The target is an mRNA interferase from Oscillospiraceae.

Target sequence: MKHILRGQVYLAILTGTGCEQRGKRPVLIIQNNIGNHFSPTTLVAPITSSKKKRNLPVHVPVESNRHYKDSVILCEQIQVMDKSRLRKKLCTLGDDVMEQVDRAVEVSFDLNGGNTNE

Starting binder sequence: MLSPVKILLIKMKTLKSQIQNYGKKLSPENAKRLLDYLRKAKEFAGKEINPSEEGIFKKVKKEYEELAKLLYKIIQ

Folding the sequences together gives this model.
Amino acid sequence: MKHILRGQVYLAILTGTGCEQRGKRPVLIIQNNIGNHFSPTTLVAPITSSKKKRNLPVHVPVESNRHYKDSVILCEQIQVMDKSRLRKKLCTLGDDVMEQVDRAVEVSFDLNGGNTNE
Amino acid sequence: MLSPVKILLIKMKTLKSQIQNYGKKLSPENAKRLLDYLRKAKEFAGKEINPSEEGIFKKVKKEYEELAKLLYKIIQ
């Protein structure tokens, strides 16, 4: 069983059809660590390279490193993923980036609007 | 900072959409394990819910009931 933690970036196996299709994509672990320990699945946000910067509240930019180019975390494309699809750990994102991720996820799922008192 | 109850709600909503709208398939075994985890996580959240998050927890309970129906169909 993988010992995964929130804030870690992994290569993940994305399958569209059949076992012959191969696609490794970086994904960010956003599930809390109790959930990461006890659940067979985790919650991930895909990371994609982007040549165009857009100021969308649900996207979080990340700087390049030795594993990927300048990229964007797609917090509107969060997925529940079986932990068995996680491969190599690439890095761990810092608290500053993870705060931005938290805000982007809250926007994407409308979690800040609990009080709509008129 | 995402609280555990917010993460649970996100997970439940996301999983429901993946099953209903995006063709996600789960083995009966994985569906059973996941349902058991979600039930326990919901029960634990209910024991120590922050008053400011009562609205979120009500949504968790509703999402759990809907998701459980879908997972039971897979388990059969």

All structures and binding outcomes described here are computed, not measured.

## Design 1

The binder replacements L2K, K6M and I10M are together predicted to be strongly detrimental to binding. In the starting design, L2 lies against target D102, V105 and E106, K6 forms a salt bridge with target E106, and I10 contacts target L43, F109 and L111. The variant cannot be placed reliably on the target, and no single replacement can be blamed. The starting design remains the template, meaning the best design so far.

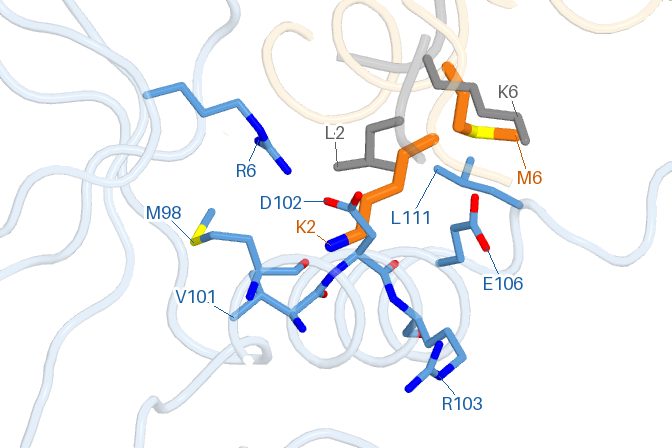
L2K and K6M are overlaid on the earlier pose near target D102, E106 and L111, with old side chains gray, new ones orange and target residues blue. Only one of the repeated predictions is pictured each time, with dashes for its possible hydrogen bonds; a bond that most other predictions lack is treated as absent in the text.

## Design 2

With K11E, the modelled complex seems more tightly bound. In binder helix 1, K11 hydrogen-bonds to target Q31, S39 and T41 and rests against Q31 and V80; glutamate keeps only the bond to Q31. Elsewhere, binder L34 gains contact with target P40, while binder I10 loses target L43. These contacts do not readily explain the gain. K11E is carried forward in the new template.

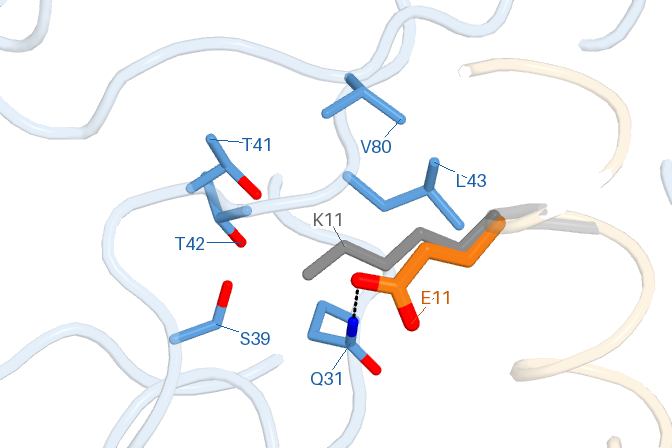
K11E is shown with target Q31, S39, T41 and V80.

## Design 3

Against the template, K59T is predicted to roughly tie on binding. This position in binder helix 3 makes no persistent target contact as lysine or threonine, which probably explains the tolerance. The replacement is not kept.

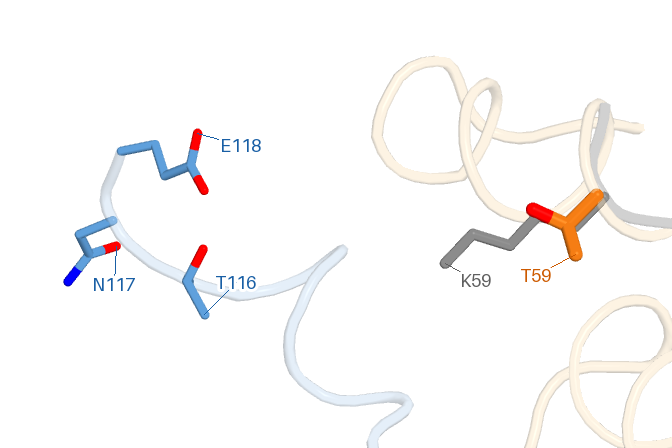
K59T is shown with target T116, N117 and E118.

## Design 4

For binding to the target, I10T is computed to be highly detrimental. Binder I10, in helix 1, sits against target F109 and L111, whereas the variant has no dependable binding position. Threonine is smaller and carries a hydroxyl, which probably suits these nonpolar partners poorly. The template keeps I10.

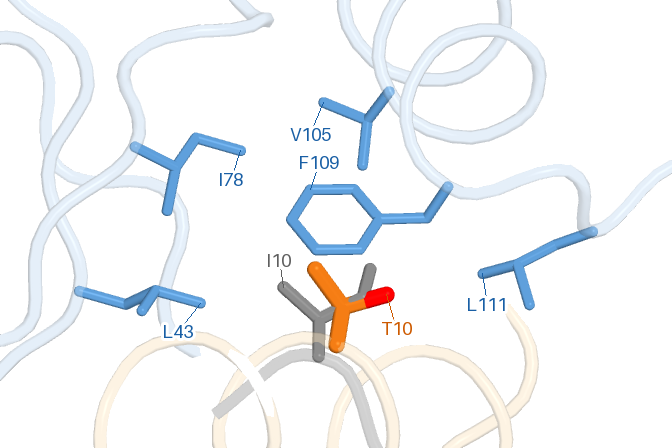
I10T is overlaid on the earlier pose beside target L43, F109 and L111.

## Design 5

With P4D, I10V and R33W, the predicted complex seems more tightly bound. In binder helix 1, P4 only grazes target N32, whereas D4 hydrogen-bonds to it, and V10 reaches target L43 as well as F109 and L111. In helix 2, W33 keeps the arginine's contact with target P40, adds target S39 and hydrogen-bonds to the backbone of target F38.

Binder K6 also gains a hydrogen bond to target N112, and binder K13 and I56 settle against target F109 and L111, respectively. Binder N30 loses its bond to target D82. The gain cannot be assigned to any one replacement, and all three enter the template.

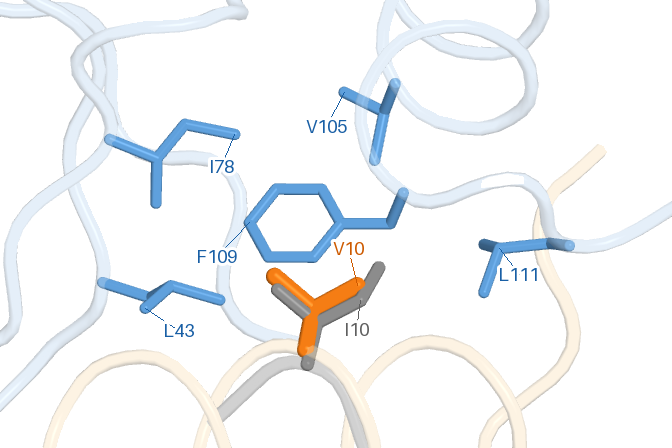
I10V is shown with target L43, F109 and L111.

## Design 6

Against the template, L2Y likely loses heavily on predicted binding. Binder L2, in the loop before helix 1, hydrogen-bonds through its backbone to target D102 and fits against D102, V105 and E106. No reliable complex emerges with tyrosine, perhaps because its rigid ring cannot fit as leucine does. L2 is retained.

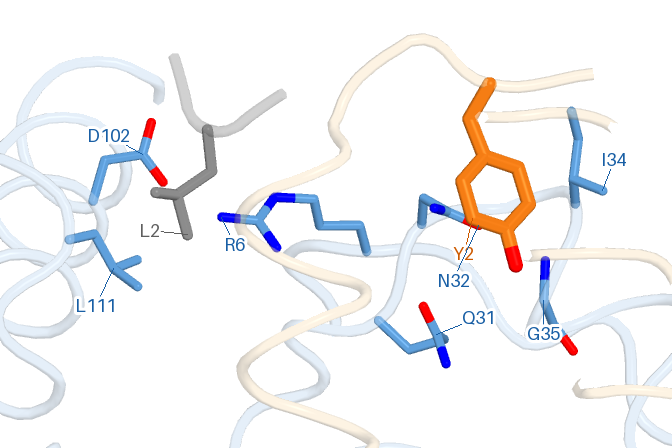
L2Y is overlaid on the earlier pose near target R6, N32 and D102.

## Design 7

Together, L15V, Q18N and L34M are predicted to be very detrimental to binding. Binder L15 and Q18 both contact target V80, and Q18 bonds to its backbone; the shorter V15 and N18 hardly reach it. Binder L34 lies on target P40 and T41, but M34 only brushes T41.

Binder I7 and F44 gain contacts with target R6 and I34, respectively, while binder D4, V10 and K24 lose their links to target N32, L43 and V80. Reduced coverage of V80 plausibly contributes to the loss. The template is unchanged.

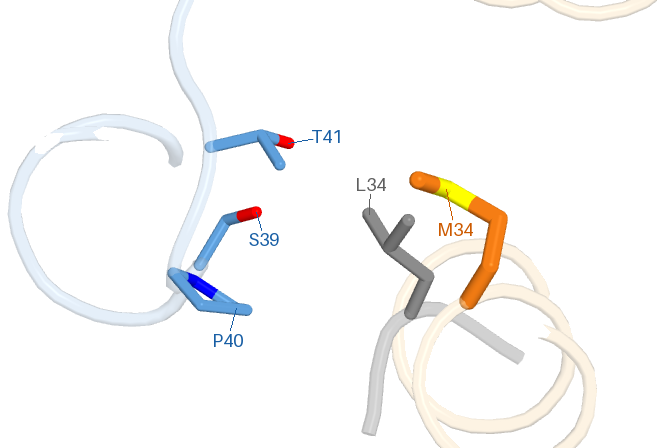
L34M is shown with target S39, P40 and T41.

## Design 8

With E11I, Y37L and K59T, the complex is predicted to be far more loosely bound. In the template, E11 bonds to target Q31 and touches L43, Y37 in helix 2 covers target G35, F38 and S39, and K59 skims target E118. The variant's placement is uncertain. Because K59T alone is about neutral in design 3, the other replacements are the likelier causes. None is kept.

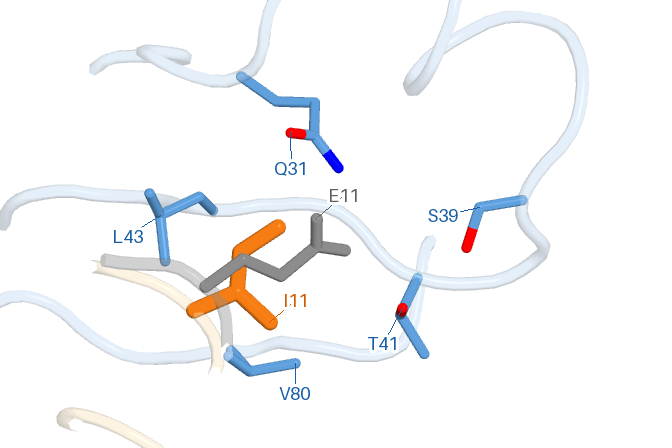
E11I is shown with target Q31, T41 and L43.

## Design 9

Against the template, K6E, E11Y and K59R are expected to lose by a wide margin on binding. Binder E6 still touches target L111 but puts a negative charge beside target E106, in place of a salt bridge. Binder Y11 trades the bond to target Q31 for bonds to S39 and T41, and contacts target L43 and V80. Binder R59 newly bonds to the backbone of target F109 and D110, while binder W33 loses its bond to target F38. Charge repulsion may outweigh the added bonds, although its effect is not isolated. The template stands.

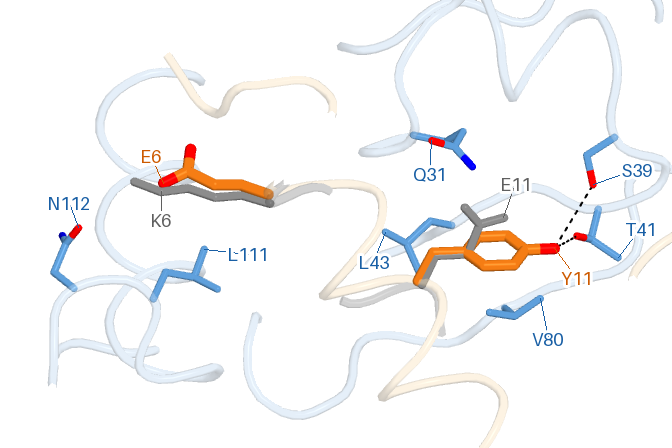
E11Y and K6E are shown with target S39, T41, L111 and N112.

## Design 10

For binding, L9V, Y37Q and K59L are jointly predicted to be severely detrimental. Binder L9 and K59 make only marginal contact with target L111 and E118, respectively, whereas Y37 lies across target G35, F38 and S39. Loss of that aromatic ring is a plausible cause, but the variant yields no trustworthy complex to check. It is set aside.

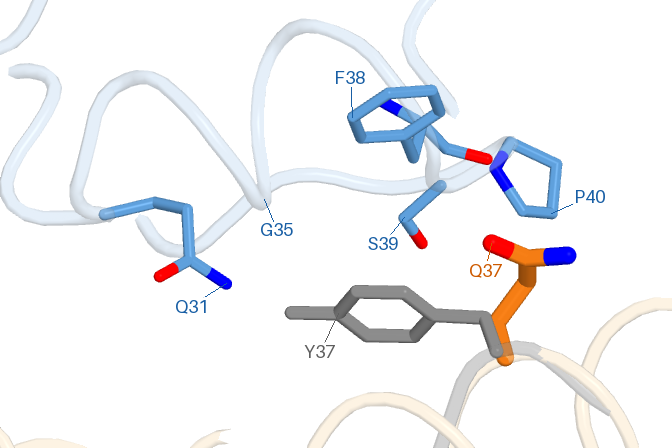
Y37Q is overlaid on the earlier pose beside target G35, F38 and S39.

## Design 11

With K6R, I7Q and Y37Q, the complex seems much more loosely bound in the prediction. Arginine preserves the charge with which binder K6 engages target E106. The glutamines replace binder I7, which rests on target Q31 and N32, and the Y37 ring beside target F38. Poorer packing may be responsible, but the variant has no well-defined placement and the effects cannot be separated. The template is retained.

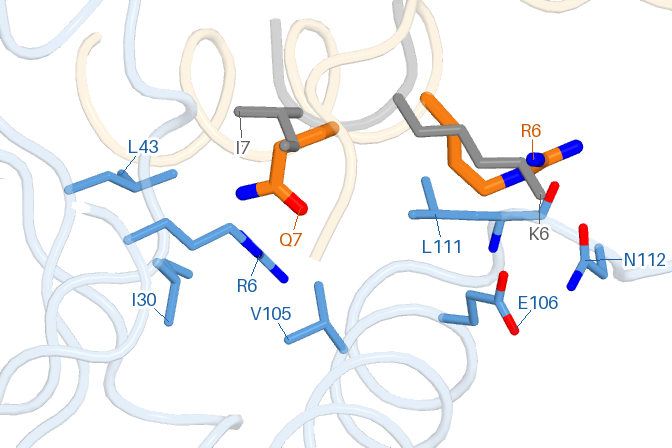
I7Q and K6R are overlaid on the earlier pose near target I30, E106 and L111.

## Design 12

Against the template, L15E is predicted to lose substantially on binding. Like leucine, the glutamate in helix 1 contacts target V80. However, binder V10 loses target L43, and binder K24 and W33 lose their bonds to the backbone of target V80 and F38, while binder F44 gains target I34. A carboxylate against nonpolar V80 is probably unfavorable and may shift the wider interface. L15 stays.

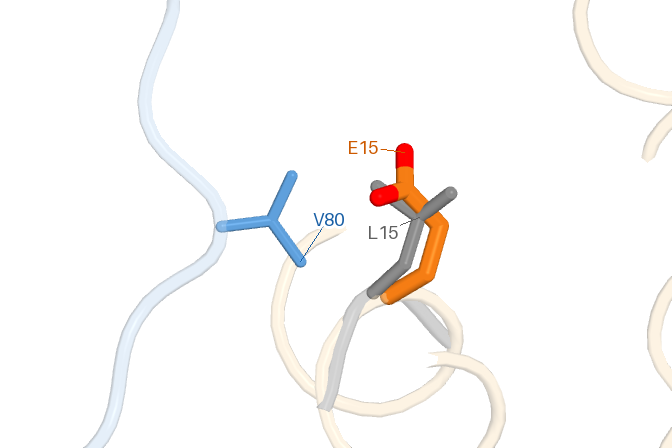
L15E is shown with target V80.

## Design 13

The combination of L2A, K24N and G55D is computed to be strongly detrimental to binding. In the binder's loops, A2 no longer holds target D102, V105 or E106, and N24 lacks the lysine's bond to the target V80 backbone. In helix 3, D55 adds only a glancing contact with target N115. Binder D4 and I7 also lose their links to target N32, and binder L34 loses target T41. The shortened loop side chains may lack the necessary reach. Nothing is carried forward.

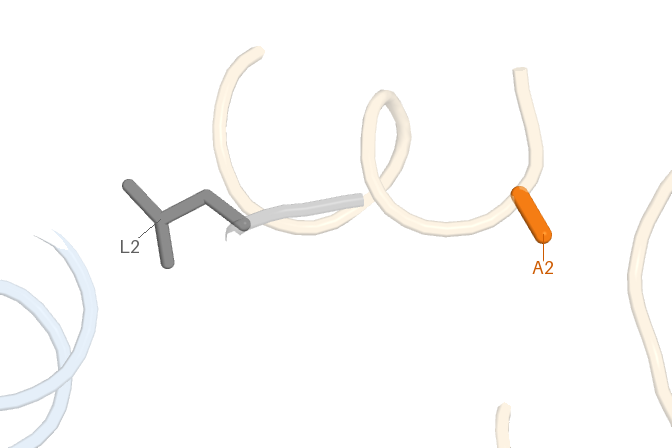
L2A is shown with the old binder overlaid on the new pose, with no target residue near enough to draw.

## Design 14

With M1I, D4Y and E11R, the complex is expected to be far more loosely bound. Binder M1 scarcely meets target D102, while binder D4 and E11 hydrogen-bond to target N32 and Q31, respectively. Exchanging both acids for larger residues may disrupt this polar pairing, although the variant cannot be positioned with confidence. The template is unchanged.

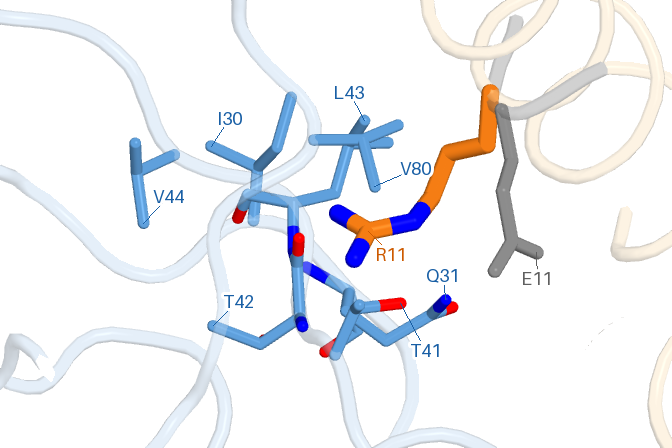
E11R is overlaid on the earlier pose near target Q31, T41 and L43.

## Design 15

Against the template, I7H, Q18M and K24M likely lose heavily on computed binding. Histidine puts a polar ring where binder I7 meets target Q31 and N32. Methionine side chains cannot reproduce the hydrogen bonds from binder Q18 and K24 to the target V80 backbone. Any of these changes could matter, and no reliable complex is available to distinguish them. None is kept.

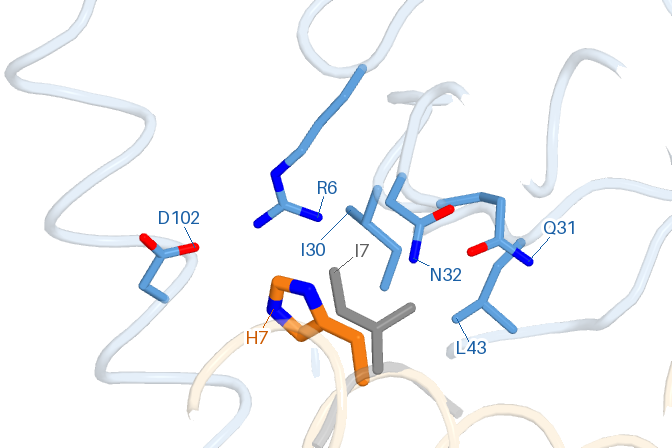
I7H is overlaid on the earlier pose beside target I30, Q31 and N32.

## Design 16

For binding to the target, I7Y is predicted to be highly detrimental. Binder I7 fits against target Q31 and N32, whereas the tyrosine variant finds no dependable placement. The site may prefer a compact aliphatic side chain, which would also fit the losses of the designs containing I7Q and I7H. The template keeps I7.

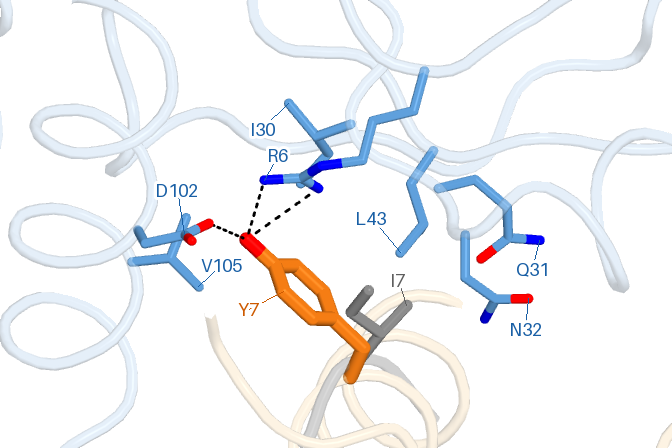
I7Y is shown with target R6, I30, Q31 and N32.

## Best design and target preferences

Design 5 is the best overall, with better predicted binding than the start and a confidently modelled interface. It carries P4D, I10V, K11E and R33W.

Final binder sequence: MLSDVKILLVEMKTLKSQIQNYGKKLSPENAKWLLDYLRKAKEFAGKEINPSEEGIFKKVKKEYEELAKLLYKIIQ

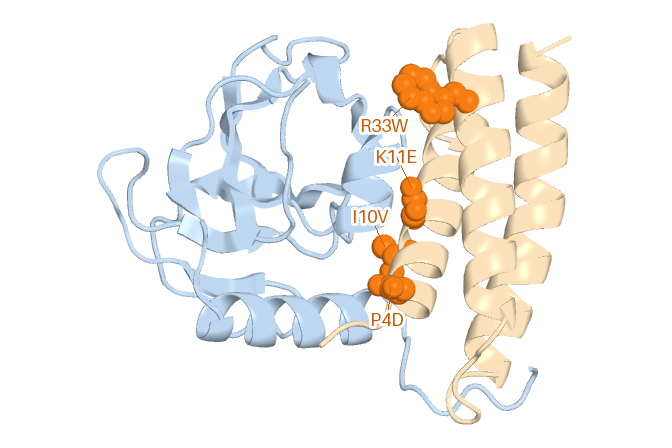
The whole final complex is shown with the target pale blue, the binder pale orange and side chains that differ from the start as orange spheres.

The predictions favor an interface carried mainly by binder helix 1 and the loop before it, with aliphatic side chains at key positions. Binder L2 meets target D102, V105 and E106; I7 meets target Q31 and N32; V10 meets target L43, F109 and L111; and L15 meets target V80, alongside binder T14. Single replacements argue against tyrosine at binder positions 2 and 7, threonine at 10 and glutamate at 15. They favor glutamate over lysine at 11, facing target Q31, while position 59 tolerates threonine.

The remaining preferences rest on combined replacements and are less certain. On the binder, the predictions favor aspartate at 4 for target N32, lysine at 6 for target E106, and long hydrogen-bonding side chains at 18 and 24 for the target V80 backbone. In helix 2, they favor aromatic W33 and Y37, with L34, over the target stretch from G35 to T41. They disfavor a negative charge beside target E106, shorter side chains around target V80 and removal of the ring at binder position 37.